# Nanobody substitutions against an endonuclease from Candidatus Magasanikbacteria

Target endonuclease: MRGYLYLIRSYNCKRPYLGSCFDVEKRIKEHNCGKNKSTKGKGPWLLDKCWVFDDIVKARKAEYTIKKMKIKLSAEFIEKLVERPE

Starting nanobody, numbered sequentially along the chain: QVQLQESGGGSVQAGGSLKLSCAASGRNFRINSMGWFRQAPGQDREFVATILRSGRTYYADSVKGRFTISRDNAKNTGYLQMNSLKPEDTAVYYCAAIVSYLDDPDDRELYWGQGTQVTVSS

All structures and binding effects here were computed rather than measured and would need experimental confirmation.

## 1. Ser33Asn

Ser33Asn, in the binder's CDR1, ranked far lower than the starting design, which remained the baseline. Ser33 had formed a hydrogen bond with the backbone of target Leu47, whereas the mutant could not be placed reliably. Asparagine can also form hydrogen bonds, but its longer side chain may not have fitted so close to the target strand.

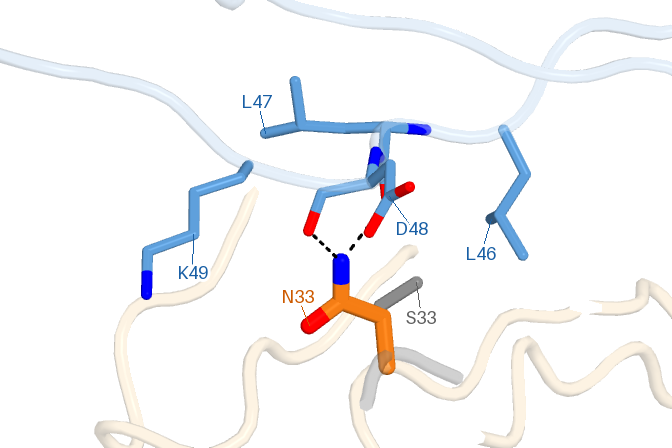
Ser33Asn near target Leu46, Leu47 and Asp48, with the old side chain gray, the new one orange and target residues blue. Only one of the repeated predictions is pictured each time, with dashes for its possible hydrogen bonds; the text goes by what most predictions agree on, which may be fewer bonds.

## 2. Tyr58Asn

Tyr58Asn, in CDR2, was predicted to weaken binding greatly. The tyrosine had rested against target Val24, Glu25 and Leu47, and without it no dependable binding arrangement emerged. A small polar amide probably could not cover this largely nonpolar patch.

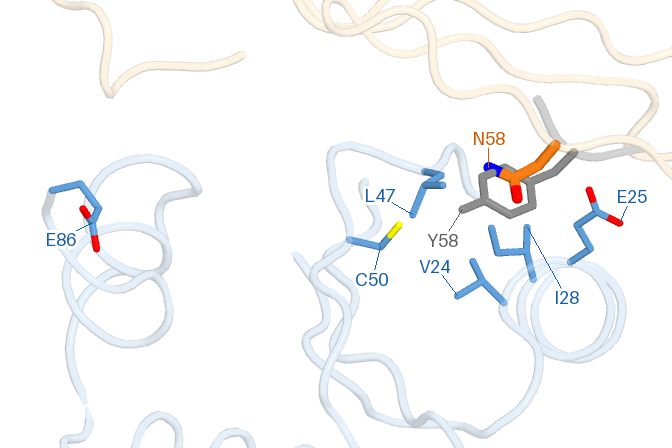
Tyr58Asn near target Val24, Glu25, Ile28 and Leu47.

## 3. Tyr58Glu

The calculation disfavored Tyr58Glu. The ring that had covered target Val24, Glu25 and Leu47 was lost, and the mutant's position was uncertain. Repulsion from target Glu25 was possible, but neutral asparagine had fared worse, pointing to loss of the ring as the shared problem.

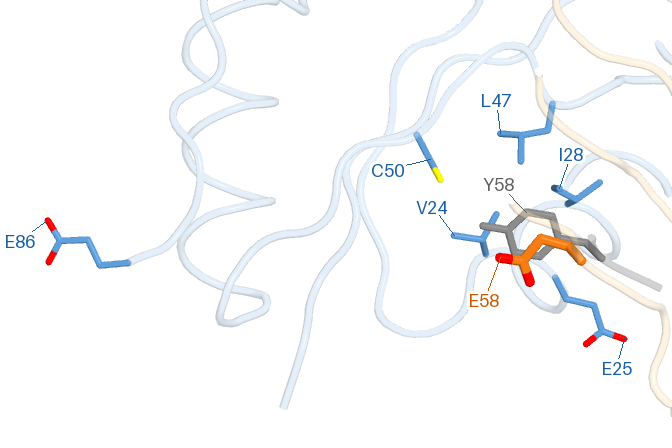
Tyr58Glu beside target Val24, Glu25, Ile28 and Leu47.

## 4. Ser54Gly

Ser54Gly, in CDR2, ranked higher and became the baseline. The serine's hydrogen bond to target Glu86 disappeared, and glycine made no persistent contact, so the contacts did not explain the gain. Glycine's backbone freedom may have eased the loop, while a bond to the target's terminal residue may have been worth little.

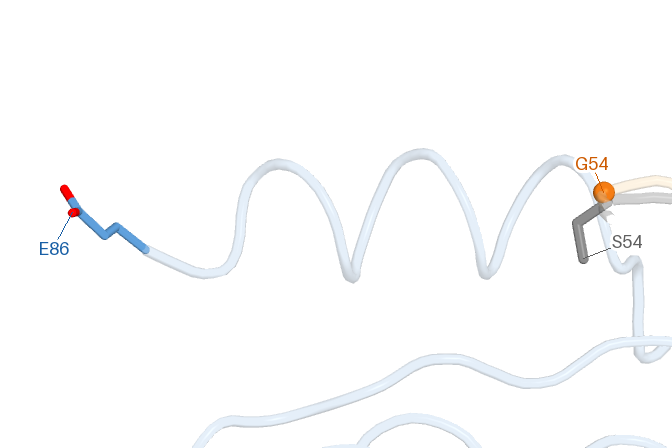
Ser54Gly with target Glu86.

## 5. Arg56Asn

Arg56Asn, in CDR2, left predicted binding essentially unchanged and was not retained. The arginine had only grazed target Cys50 and Val52, and asparagine had no lasting contact. In this baseline, there seemed to be little to lose at the position.

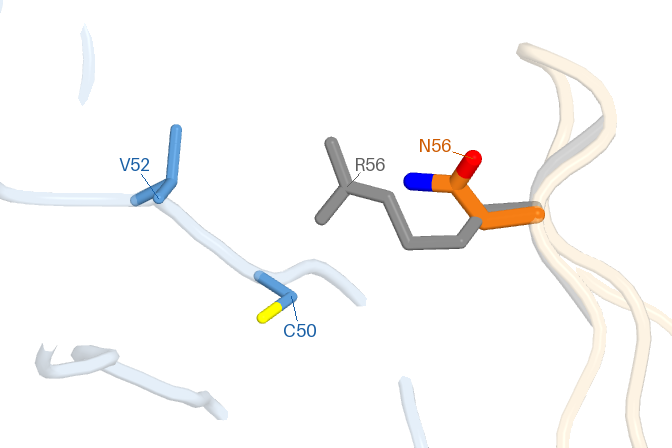
Arg56Asn near target Cys50 and Val52.

## 6. Thr50Arg

The predicted effect of Thr50Arg, in CDR2, was strongly negative. The binder's threonine had lain against target Leu47, but the mutant had no well-defined placement. A long, charged side chain probably could not be accommodated against this hydrophobic residue.

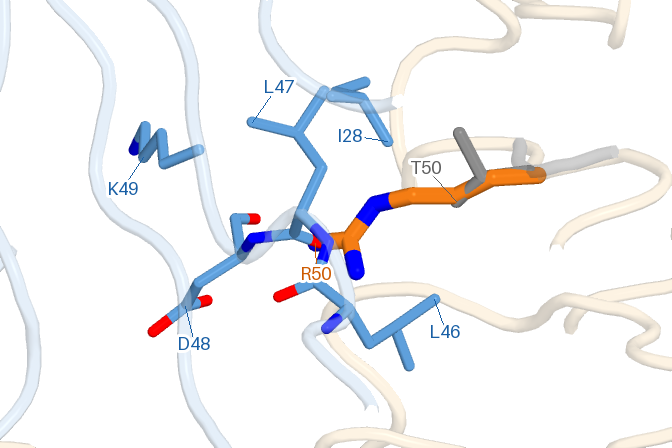
Thr50Arg, overlaid on the baseline pose, near target Ile28, Leu46, Leu47 and Asp48.

## 7. Ser33Arg

Ser33Arg ranked far below the baseline. It removed the hydroxyl that bonded to the backbone of target Leu47, and the complex could no longer be modelled convincingly. As with asparagine, a larger side chain may have kept the binder from approaching the strand.

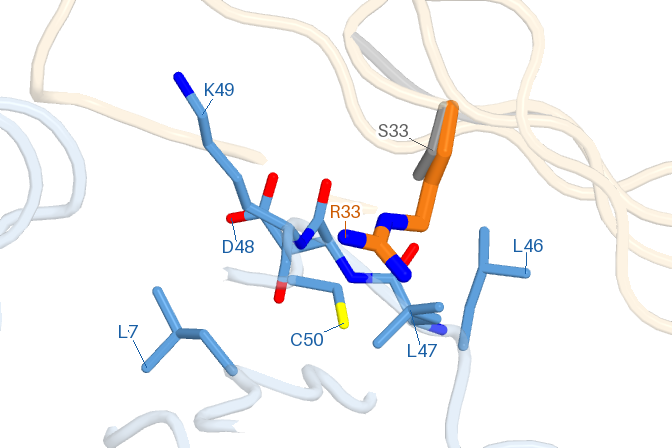
Ser33Arg, overlaid on the baseline pose, near target Leu46, Leu47, Asp48 and Lys49.

## 8. Tyr58Gln

Tyr58Gln was strongly disfavored by the calculation. In this baseline, the tyrosine contacted target Ile28 as well as Val24, Glu25 and Leu47; the glutamine mutant gave no trustworthy pose. Its extra reach over asparagine apparently did not replace a broad aromatic face.

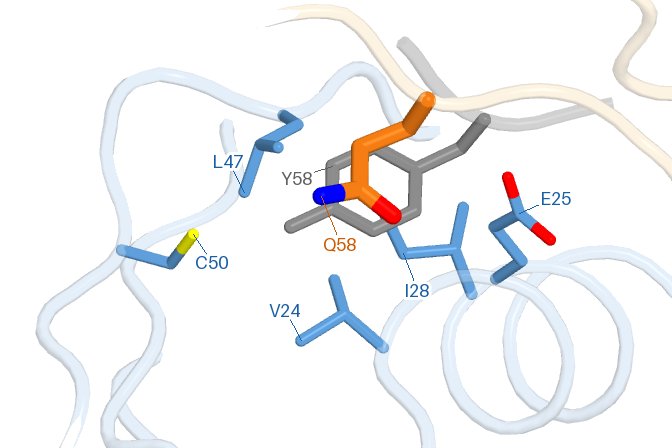
Tyr58Gln among target Val24, Glu25, Ile28 and Leu47.

## 9. Asp106Thr

Asp106Thr, in CDR3, was predicted to weaken binding. The aspartate had formed a hydrogen bond with target Ser74 while lying near the like-charged Glu76, whereas threonine simply rested against Glu76. Binder Leu110 also exchanged contact with target Arg9 for Tyr11, and binder Arg108 moved away from target Lys49. The lost hydrogen bond and these shifts seemingly outweighed any relief from charge repulsion.

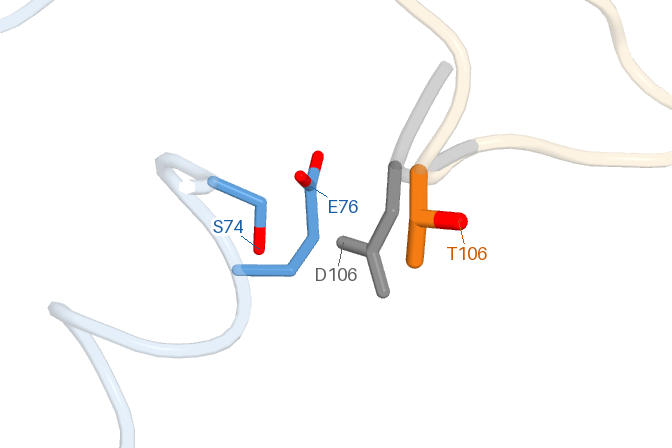
Asp106Thr beside target Ser74 and Glu76.

## 10. Arg108Tyr

Arg108Tyr, in CDR3, ranked much lower. The arginine had formed a salt bridge with target Asp48 and lain against Arg9 and Ala75, despite the positive charges of target Arg9 and Lys49 nearby. The mutant's placement was unreliable. A rigid, neutral ring could not supply the salt bridge and may also have fitted poorly.

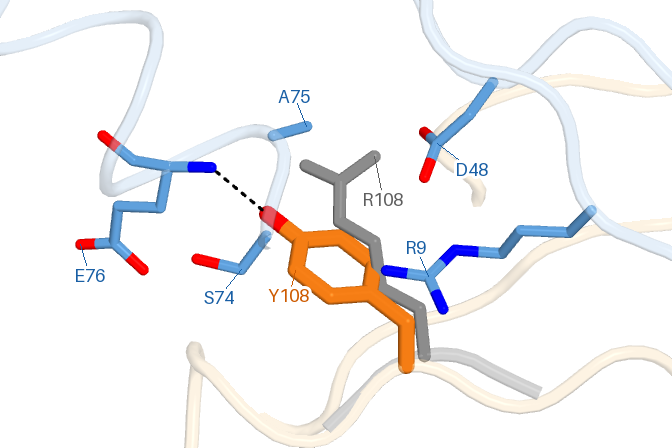
Arg108Tyr near target Arg9, Asp48, Ala75 and Glu76.

## 11. Ser33Thr

For Ser33Thr, the predicted effect was strongly negative. Threonine retained a hydroxyl like the one that bonded to the backbone of target Leu47, yet no credible pose resulted. Together with asparagine and arginine, this suggested a site too tight for even an added methyl group.

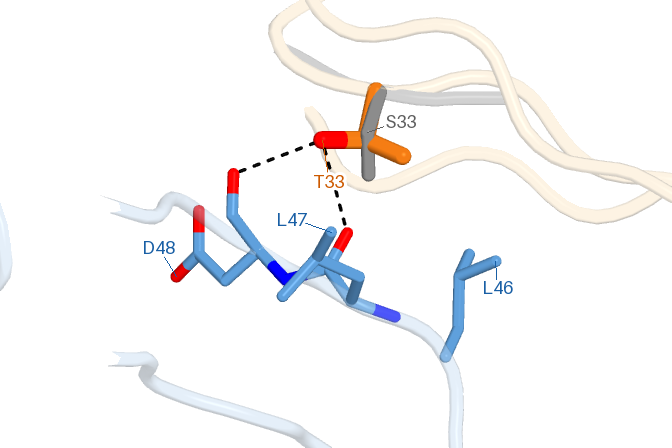
Ser33Thr next to target Leu46, Leu47 and Asp48.

## 12. Tyr58Val

Tyr58Val ranked lower than the baseline. Valine kept contact with target Glu25 but no longer reached Val24, Ile28 or Leu47, and binder framework residue Arg45 lost touch with target Pro44. Hydrophobicity alone appeared insufficient, since every smaller replacement, polar or not, had been disfavored.

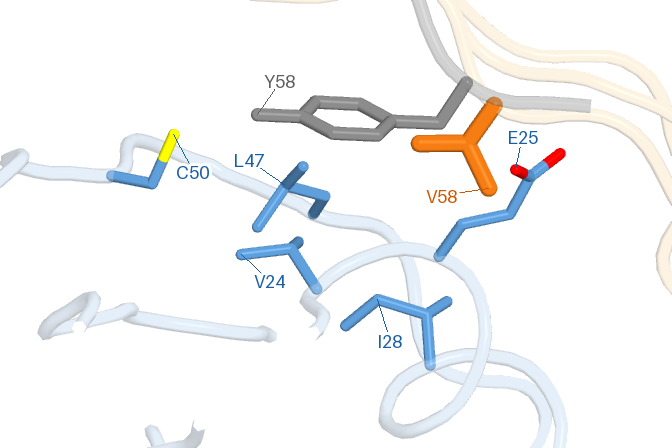
Tyr58Val near target Val24, Glu25, Ile28 and Leu47.

## 13. Gly54Asp

Gly54Asp was predicted to strengthen binding and became the new baseline. Neither glycine nor aspartate contacted the target consistently, but binder Arg56 gained a hydrogen bond to the backbone of target Cys50. The benefit was therefore probably indirect. Both residues suit tight turns, and aspartate may additionally have helped orient the loop or the nearby arginine.

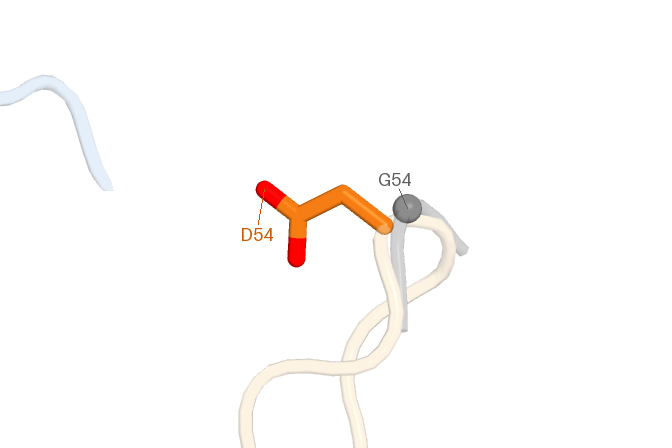
Gly54Asp, with no target residue close enough to be drawn.

## 14. Arg56Ile

The calculation strongly disfavored Arg56Ile. The arginine now lay against target Cys50 and bonded to its backbone, whereas isoleucine had no stable contact. Binder Asp106 also lost contact with target Glu76, and binder Arg108 drew away from target Lys49. The contrast with the tolerated Arg56Asn could reflect the newly acquired hydrogen bond or a poor fit of branched isoleucine in the loop, since both baseline and substitution differed.

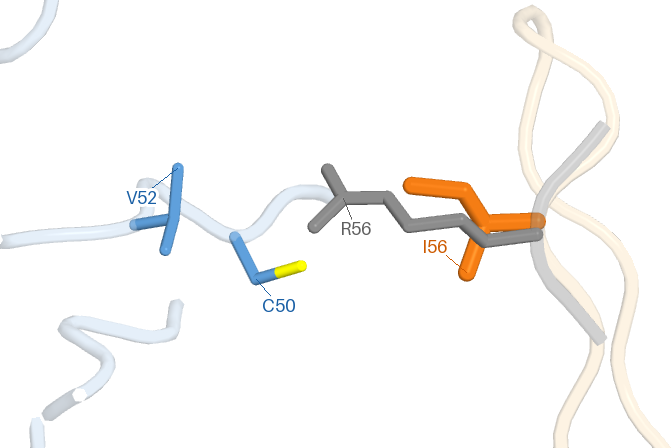
Arg56Ile near target Cys50 and Val52.

## 15. Leu102Pro

Leu102Pro, in CDR3, ranked about level with the baseline and was not carried forward. Neither side chain engaged the target persistently, and the loop apparently tolerated proline's backbone constraint without benefiting from it.

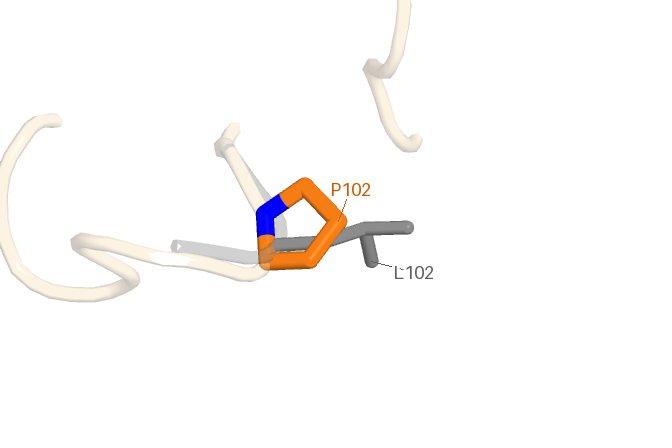
Leu102Pro, with no target residue within drawing range.

## 16. Leu52Ala

Leu52Ala, in CDR2, was predicted to weaken binding sharply. The binder's leucine had nestled against target Leu47, and the alanine mutant could not be positioned with confidence. A methyl group was probably too short to preserve this hydrophobic contact.

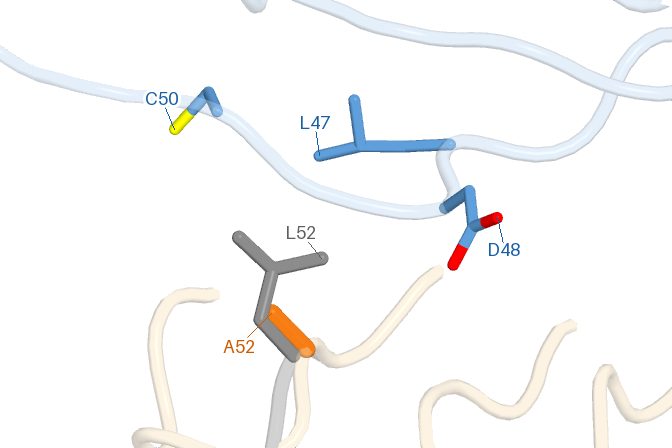
Leu52Ala near target Leu47, Asp48 and Cys50.

## 17. Arg108Gln

Arg108Gln had a negative predicted effect, and the baseline was kept. In this baseline, the arginine formed salt bridges with target Asp48 and Glu76 and rested against Arg9 and Ala75; glutamine retained only the Ala75 contact. Binder Arg30 gained a salt bridge with target Glu76 and binder Phe37 met target Leu46, while binder Asp106 lost contact with Glu76. As with tyrosine, removing the positive charge appeared to cost more than was saved by ending repulsion from target Arg9 and Lys49.

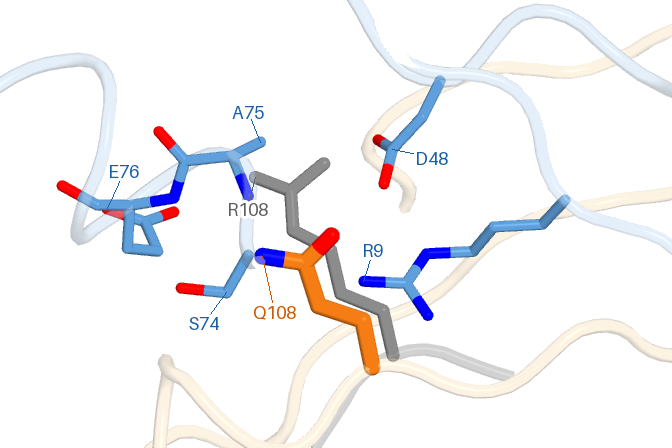
Arg108Gln among target Arg9, Asp48, Ala75 and Glu76.

## Final design and target preferences

The best design was mutant 13, which differed from the start only by Ser54Asp, reached by way of glycine. It ranked far higher than the starting nanobody, and its interface was predicted with moderate confidence.

Final nanobody: QVQLQESGGGSVQAGGSLKLSCAASGRNFRINSMGWFRQAPGQDREFVATILRDGRTYYADSVKGRFTISRDNAKNTGYLQMNSLKPEDTAVYYCAAIVSYLDDPDDRELYWGQGTQVTVSS

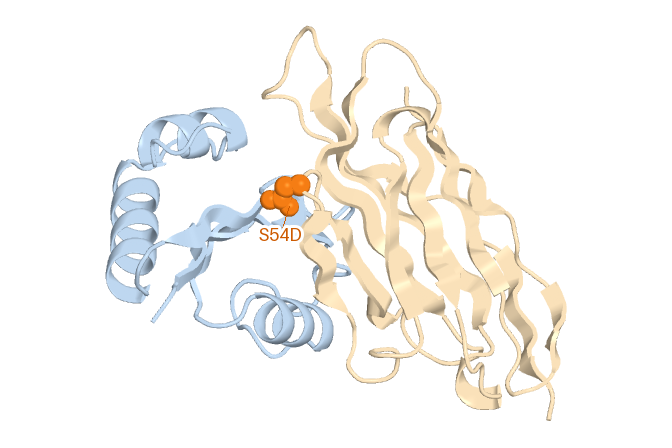
The final complex, with the target pale blue, the binder pale orange and the substituted Asp54 side chain shown as orange spheres.

The predictions favored a close fit around target Leu47: a small serine at binder position 33 to bond to its backbone, Leu52 against its side chain, and a broad tyrosine at 58 extending to the helix bearing target Val24, Glu25 and Ile28. They also favored polar contacts, from binder Arg108 to target Asp48 and Glu76, and from binder Asp106 to target Ser74. Aspartate was preferred at binder position 54, probably for helping Arg56 reach the backbone of target Cys50.

Other modelled contacts were not tested by substitution. Binder Ile98, Leu110 and Trp112 covered the surface around target Arg9, Tyr11, Pro44 and Leu46, and binder Phe47 met target Ile28 and Asn32. Binder Asp61 and Lys64 paired with target Lys29 and Glu25, respectively.

On the binder, the predictions argued against enlarging Ser33, placing arginine at 50, shrinking Leu52 or Tyr58, putting isoleucine at 56 alongside Asp54, or neutralizing Asp106 or Arg108, even though both sat near like charges on the target.